# Fitting a minibinder to NusB

This site on the transcription antitermination protein NusB, from Thiotrichaceae, poses a mixed chemical problem. Methionines and aromatic rings favor burial, while the charged and polar groups beside them need water or a partner. The starting binder is an 86-residue helical miniprotein. All structures and binding outcomes here are computational estimates, and none has been measured.

Target: MAKISPQQAYVAQRRVARKLSLMAMYQWQINAESFADIYTYYQVDESMASDLRKADNEYFKVLTETAMRDADDLDEKLIPFLDRPLDQIGPIEHAVLMLGLIELRDYPEVSFKTAVNEWVNLCKKFGPEQSFKFVNGVLDKLGTELRPHEKTAS

Starting binder, the first running best: SEEERKRALLERANEIHARLERVEAEGPASPEAAQALVEELERAKQAIHESGLIFPKEAVRIIVRFFMAHGRVQDAHEEEEARRRQ

Backbone model:
Amino acid sequence: MAKISPQQAYVAQRRVARKLSLMAMYQWQINAESFADIYTYYQVDESMASDLRKADNEYFKVLTETAMRDADDLDEKLIPFLDRPLDQIGPIEHAVLMLGLIELRDYPEVSFKTAVNEWVNLCKKFGPEQSFKFVNGVLDKLGTELRPHEKTAS
Amino acid sequence: SEEERKRALLERANEIHARLERVEAEGPASPEAAQALVEELERAKQAIHESGLIFPKEAVRIIVRFFMAHGRVQDAHEEEEARRRQ
Repeated sequence: MAKISPQQAYVAQRRVARKLSLMAMYQWQINAESFADIYTYYQVDESMASDLRKADNEYFKVLTETAMRDADDLDEKLIPFLDRPLDQIGPIEHAVLMLGLIELRDYPEVSFKTAVNEWVNLCKKFGPEQSFKFVNGVLDKLGTELRPHEKTAS
Repeated sequence: SEEERKRALLERANEIHARLERVEAEGPASPEAAQALVEELERAKQAIHESGLIFPKEAVRIIVRFFMAHGRVQDAHEEEEARRRQ
């Protein structure tokens, strides 16, 4: 009865990978902690290891390492769509925007609507009160630019 | 002081995390206790974000554990609330 389809398992594993990549980017932004050190910590900390076992680990790795590697370029692409200076954006919102941009840019198998929804929900869960509204507006504009042939229909 | 505020926030986060682990293992004592915990978690999360404090690496790891545990409790609460609306 608790068995789920391969497609459901795939979606669930990627959902956890997004969550972990957000946490890793939060740590990296504040302390410049390397991905290798973060991953090792997630493996040995029992609380974090529970989620790591459920995640698509390759997706977690590629999202996080791409964000760390491309951070300056991602920031340059984000700035035109922001209503405030980059240094006034909190670390959760900033990480969500960088990761959301990567997913919209590099992962066409994830629809525009899905990518925006997943990252906005993570910002709602982990970010400051009401910050998800700001992130939603920015990702919607980014997605319209990056995915001009996908409909943002409700 | 700033250092005292950091310590207080981290102690609160650690304390809540320990309570969350018990709730995850045993279930909440009541629906009211579950709701009160969710509200406390939101306040703690908001206090961390609003503090403007820069935390050292080990403190940030504590905060991340707190965020992840908070997310799991929030997910379970939302699932239970959805079930009750059925």

## Mutant 1

If tyrosine in place of Arg61 and phenylalanine in place of Asp75 are applied to the binder, predicted binding falls sharply. Both helix 3 positions lose salt bridges, to target Glu33 and Lys125 respectively. The tyrosine still hydrogen-bonds to Glu33, but the phenylalanine finds no steady partner. Lost charge pairing is a plausible cause, and the starting design stays.

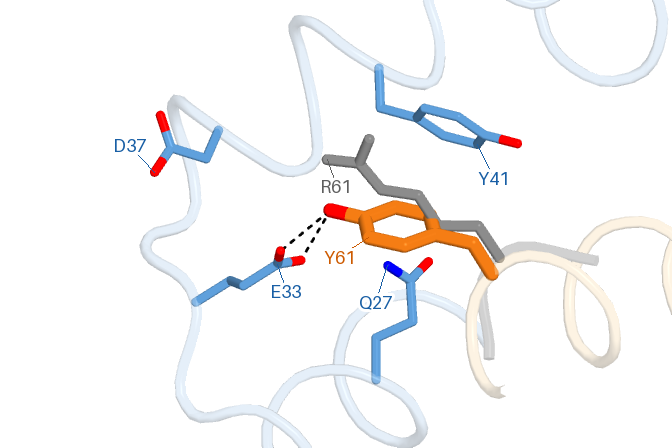
Tyrosine (orange) in place of Arg61 (gray), with target Gln27, Glu33 and Tyr41 in blue. In every panel, a dashed line is a polar contact in that particular model; only those that persist from model to model count as bonds in the text.

## Mutant 2

What phenylalanine in place of His49 and alanine in place of Val60 do is boost predicted binding. On helix 2, the histidine's hydrogen bond to the target Phe126 backbone disappears, and the new ring only grazes target Tyr26. On helix 3, alanine keeps target Gln27 and Ile30 but releases Tyr26. Binder Phe67 gains target Ile92, yet the contacts hardly explain the improvement. This becomes the running best.

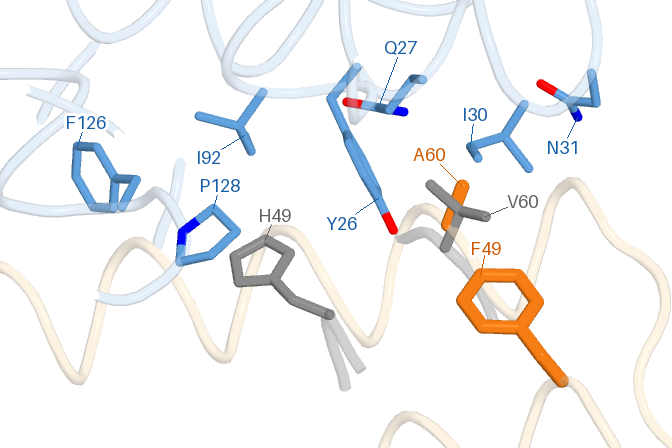
Alanine in place of Val60 and phenylalanine in place of His49, with target Tyr26, Ile30 and Phe126.

## Mutant 3

If the binder takes on histidine in place of Arg65 and valine in place of Gln74, its predicted engagement is badly impaired. On helix 3, histidine trades a salt bridge with target Asp45 for hydrogen bonds to Asp45 and Tyr41, perhaps a poor exchange because histidine is mostly uncharged. Valine loses a marginal contact with target Lys125. Neither is kept.

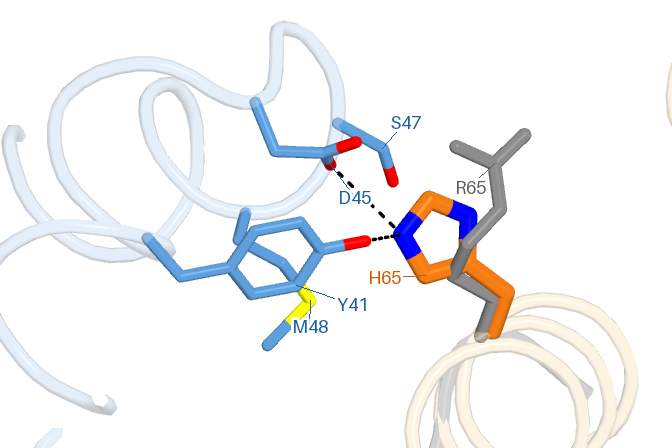
Histidine in place of Arg65, with target Tyr41 and Asp45.

## Mutant 4

Change: arginine in place of Glu21 and leucine in place of Phe49. Predicted hold on the target: tighter. Position 21, on helix 1, has no steady contact either way, and leucine merely brushes target Tyr26, as phenylalanine does. Direct contacts leave the gain unexplained, although arginine may suit the target's nearby acidic groups. Both substitutions enter the running best.

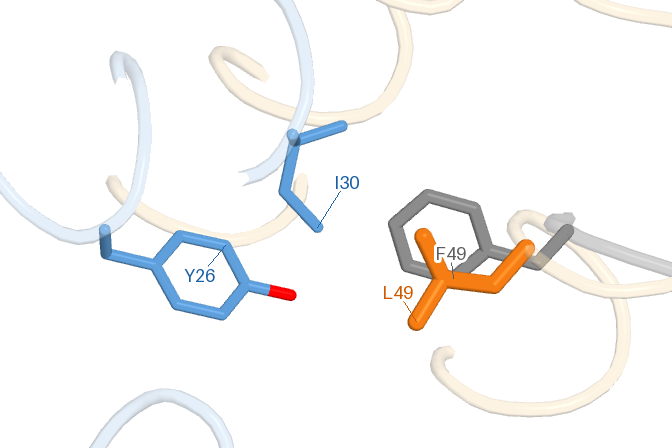
Leucine in place of Phe49, with target Tyr26 and Ile30.

## Mutant 5

Here is the call for serine in place of Ala29, histidine in place of Leu49 and valine in place of Ala60: predicted binding is far down. Loop position 29 stays out of contact. Histidine regains the target Phe126 backbone and valine regains target Tyr26, so added contacts need not mean a better fit. Mutant 2 is left as a hint that these two residues suit the site poorly together, and the running best is unchanged.

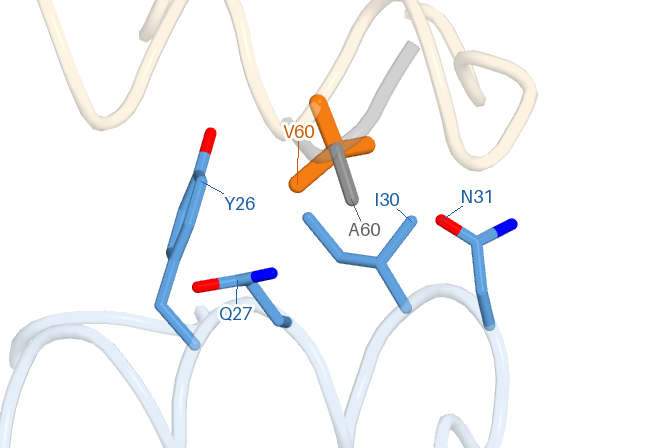
Valine in place of Ala60, with target Tyr26, Gln27 and Ile30.

## Mutant 6

With arginine in place of Glu11, phenylalanine in place of Leu49 and aspartate in place of Pro56, predicted binding goes up. This time the ring lies against target Ile92, Phe126, Gly127 and Pro128, a largely nonpolar patch whose burial may help. The loop aspartate loses proline's contact with target Asn31, and position 11, on helix 1, remains off the interface. All three carry forward.

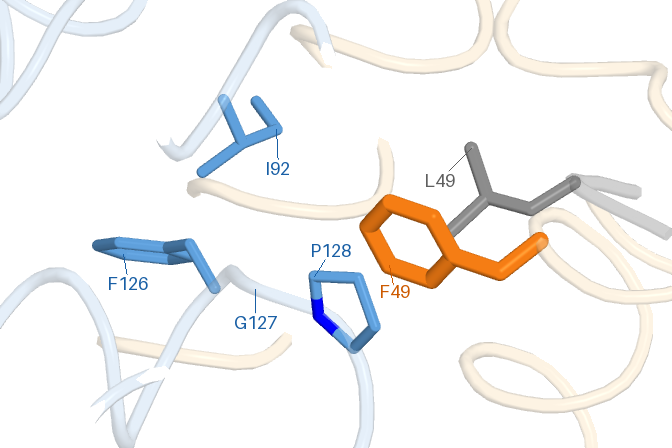
Phenylalanine in place of Leu49, the old binder laid onto the new pose, with target Ile92, Phe126 and Pro128.

## Mutant 7

Phenylalanine in place of Ile54 and histidine in place of Arg72 greatly reduce predicted binding. The loop phenylalanine keeps target Tyr26 and adds Pro91 and Ile92. On helix 3, histidine still hydrogen-bonds to target Asp51 but loses arginine's salt bridge there and its hydrogen bonds to Ser47. That polar loss may outweigh the added packing, and both are dropped.

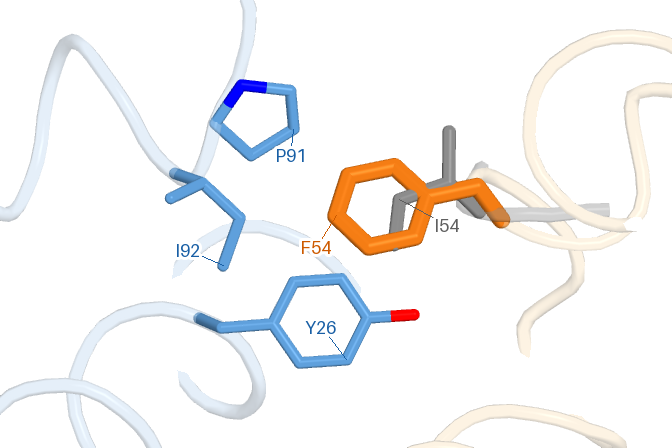
Phenylalanine in place of Ile54, with target Tyr26, Pro91 and Ile92.

## Mutant 8

If the binder takes on leucine in place of Ile54, arginine in place of Lys57 and methionine in place of Phe67, its predicted engagement is impaired. The loop substitutions keep their target partners, Tyr26 for leucine and Ile30 and Asn31 for arginine. On helix 3, methionine still meets target Met23 and Phe126, perhaps less snugly than a ring. Binder Gln46 also loses target Glu129. The running best stands.

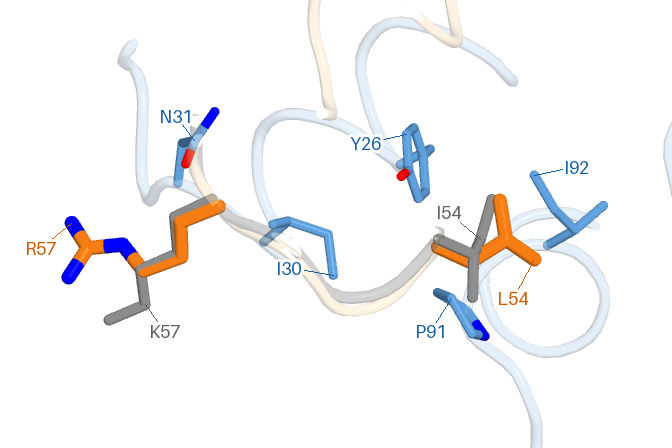
Leucine in place of Ile54 and arginine in place of Lys57, with target Tyr26, Ile30 and Asn31.

## Mutant 9

Change: serine in place of Asp56 and tyrosine in place of Phe67. Predicted hold: looser. Serine, like aspartate, scarcely reaches target Ile30. Tyrosine keeps target Met23 and Phe126, but its hydroxyl may be unwelcome in these nonpolar surroundings. Binder Gln46 again loses target Glu129, so the cause is uncertain. The mutant is set aside.

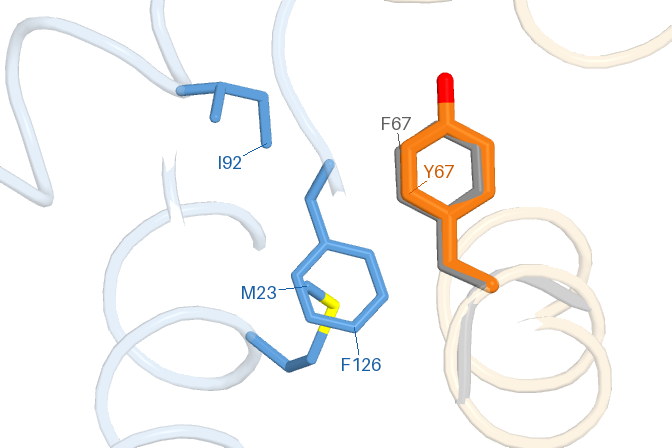
Tyrosine in place of Phe67, with target Met23, Ile92 and Phe126.

## Mutant 10

For glutamate in place of Arg21, glycine in place of Lys45 and glycine in place of Arg72, the call is that predicted binding is far down. All three positions lose steady contact. Binder Arg21 reaches target Ser47 in the running best, Lys45 on helix 2 bonds to the target's Lys125 and Gly127 backbone, and Arg72 holds target Ser47 and Asp51. Glycine can also destabilize helices. None is kept.

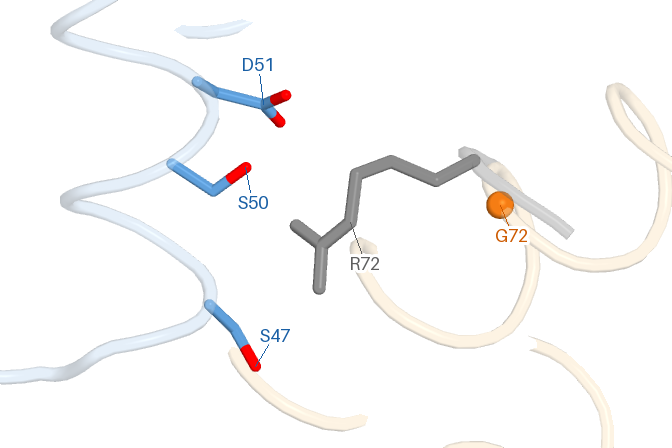
Glycine in place of Arg72, with target Ser47 and Asp51.

## Mutant 11

If methionine in place of Phe49 and histidine in place of Arg72 are applied, predicted binding drops steeply. Methionine keeps target Gly127 and Pro128 but loses Ile92 and Phe126. Histidine again forfeits target Ser47 and the Asp51 salt bridge. Arg72 is missing from three much weaker mutants, which suggests it matters, though it is never changed alone. The running best holds.

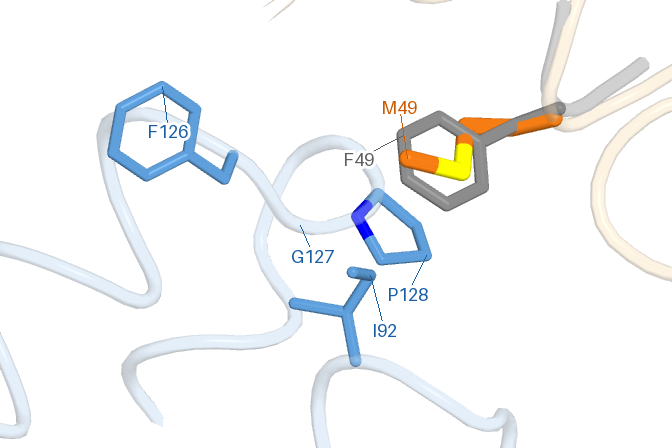
Methionine in place of Phe49, with target Ile92, Phe126 and Pro128.

## Mutant 12

Arginine in place of Glu15, glycine in place of Leu41 and proline in place of Val64 boost predicted binding. The first two, on helices 1 and 2, have no steady contact before or after. On helix 3, proline keeps target Met23, Tyr26, Gln27 and Met48 but loses Tyr42, while binder Met68 gains target Phe126. Subtle repacking may contribute, although proline and glycine usually cost helix stability. This becomes the running best.

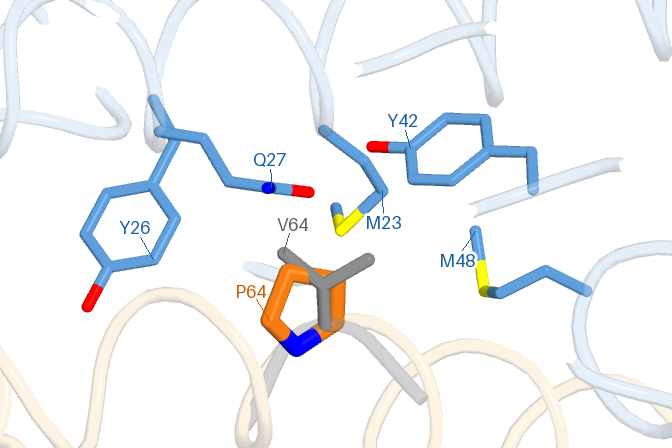
Proline in place of Val64, with target Met23, Tyr26, Tyr42 and Met48.

## Mutant 13

If the binder takes on serine in place of Ile54, valine in place of Pro64 and glutamate in place of Gln74, its predicted engagement is severely impaired. Valine recovers target Tyr42, and glutamate forms a salt bridge with target Lys125. Serine, however, loses target Tyr26 and Pro91, and binder Phe55 and Ala60 lose their packing too. Ile54 may therefore anchor the loop. The running best remains.

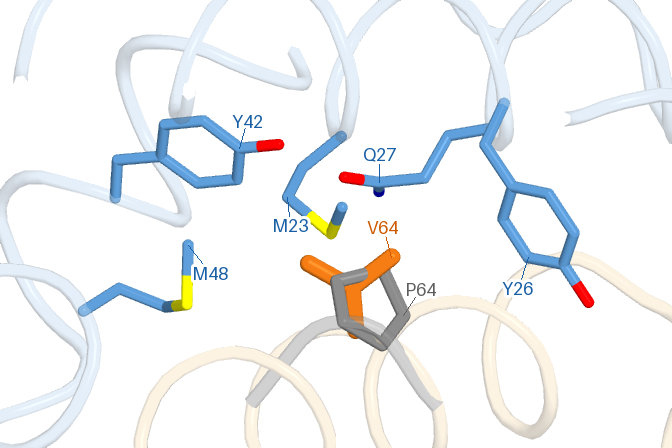
Valine in place of Pro64, with target Met23, Tyr26, Tyr42 and Met48.

## Mutant 14

Change: isoleucine in place of Gln46, leucine in place of Phe55 and lysine in place of Arg61. Predicted hold: about the same. On helix 2, isoleucine touches target Glu129 without glutamine's backbone hydrogen bond. The loop leucine keeps target Pro91. Lysine loses the salt bridge to target Glu33, so that pairing appears dispensable here. Nothing carries forward.

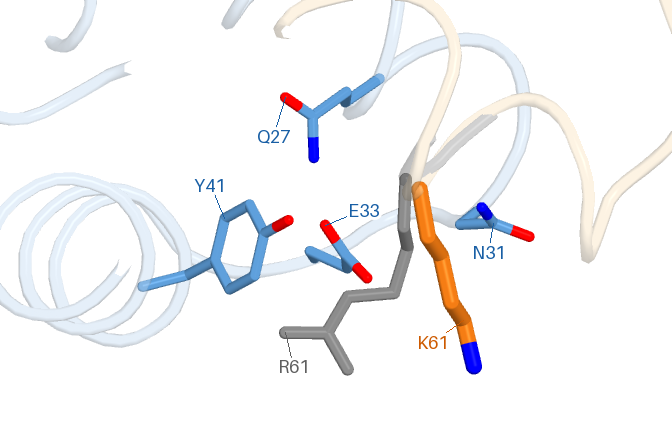
Lysine in place of Arg61, with target Glu33 and Tyr41.

## Mutant 15

The call for tyrosine in place of His17 and arginine in place of Glu79: predicted binding is roughly flat. On helix 1, tyrosine rests against target Ser47 instead of hydrogen-bonding to it. Position 79, on helix 3, stays out of contact. Binder Arg21 gains a salt bridge to target Glu46 as binder Asp75 loses one to target Lys19, possibly an even trade. The running best stays.

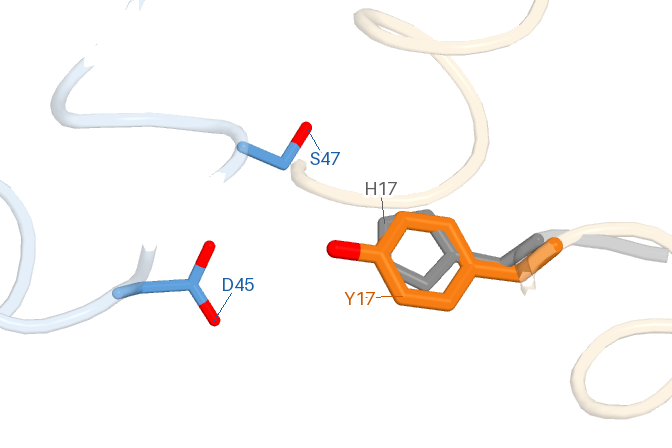
Tyrosine in place of His17, with target Asp45 and Ser47.

## Mutant 16

With histidine in place of Phe49, threonine in place of Ala60 and valine in place of Pro64, predicted binding stays about level. Histidine covers much of phenylalanine's patch and bonds to the target Phe126 backbone. Threonine adds a hydrogen bond to target Asn31, and valine regains target Tyr42. Neither Phe49 nor Pro64 looks essential, but the mutant is not adopted.

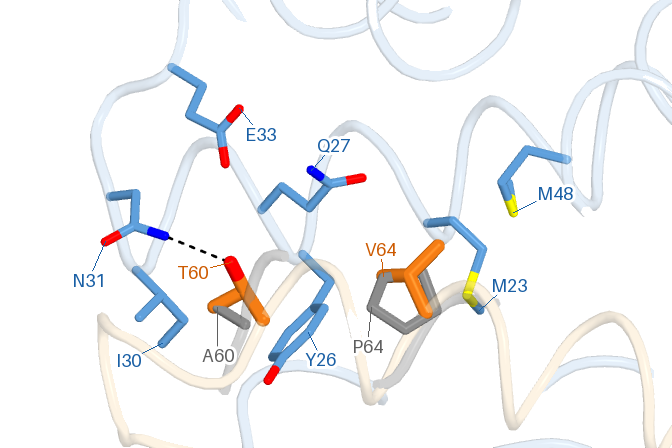
Valine in place of Pro64 and threonine in place of Ala60, with target Met23, Tyr26 and Asn31.

## Mutant 17

Valine in place of Ala60, leucine in place of Ile63 and lysine in place of Phe67 sharply reduce predicted binding. The mutant cannot be placed reliably on the target, so its contacts are unknown. The original helix 3 residues cover target Tyr26, Ile30, Met23 and Phe126, and putting a charge against the last two is a plausible cause. All three are dropped.

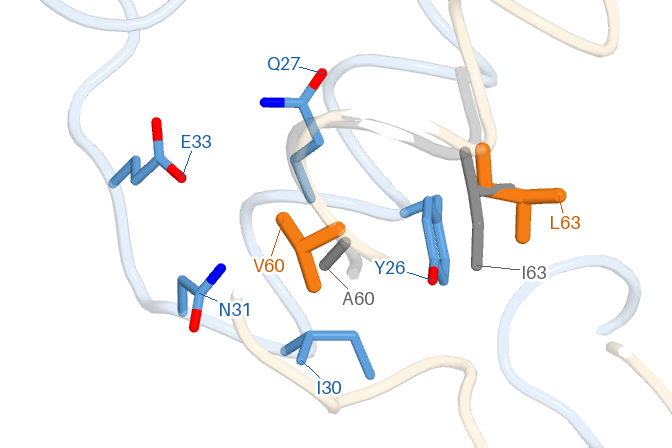
Valine in place of Ala60 and leucine in place of Ile63, laid onto the earlier design's pose, with target Tyr26 and Ile30.

## The resulting design

Mutant 12 is the overall best, with a confidently modelled interface and predicted binding far above the start.

Its sequence: SEEERKRALLRRANRIHARLRRVEAEGPASPEAAQALVEEGERAKQAIFESGLIFDKEAARIIPRFFMAHGRVQDAHEEEEARRRQ

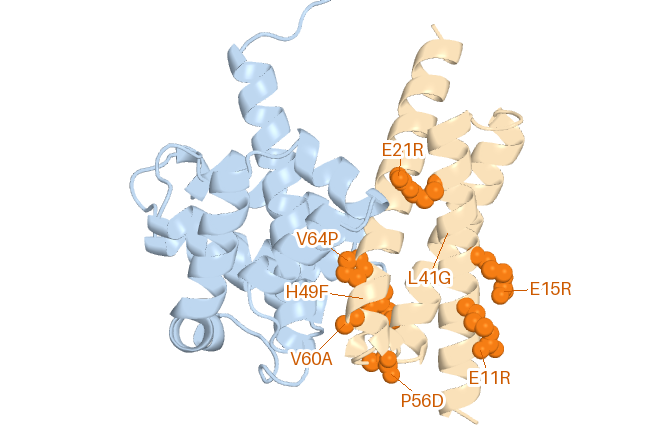
The final complex, with the target pale blue, the binder pale orange and side chains that differ from the start as orange spheres.

## What this target wants

Substitutions always come in groups here, so each preference is an inference. The predictions favor a nonpolar core on binder helix 3: Ile63 against target Tyr26, compact proline or valine at 64, and Phe67 and Met68 against target Met23 and Phe126. They also favor Ile54 on target Tyr26 and Pro91, and alanine at binder position 60, with threonine tolerated. Phenylalanine suits binder position 49, beside target Ile92 and Pro128, though histidine can serve.

Around that core, they favor complementary charges: binder Arg72 with target Asp51 and Ser47, binder Arg65 with target Asp45, and binder Asp75 with target Lys125. Binder positions 17, 46 and 55 look more forgiving, and 61 tolerates lysine.

The predictions argue against shortening binder Arg72 or Arg65, replacing Phe67 or Ile54, returning valine to position 60, or stripping the charges from 61 and 75 together.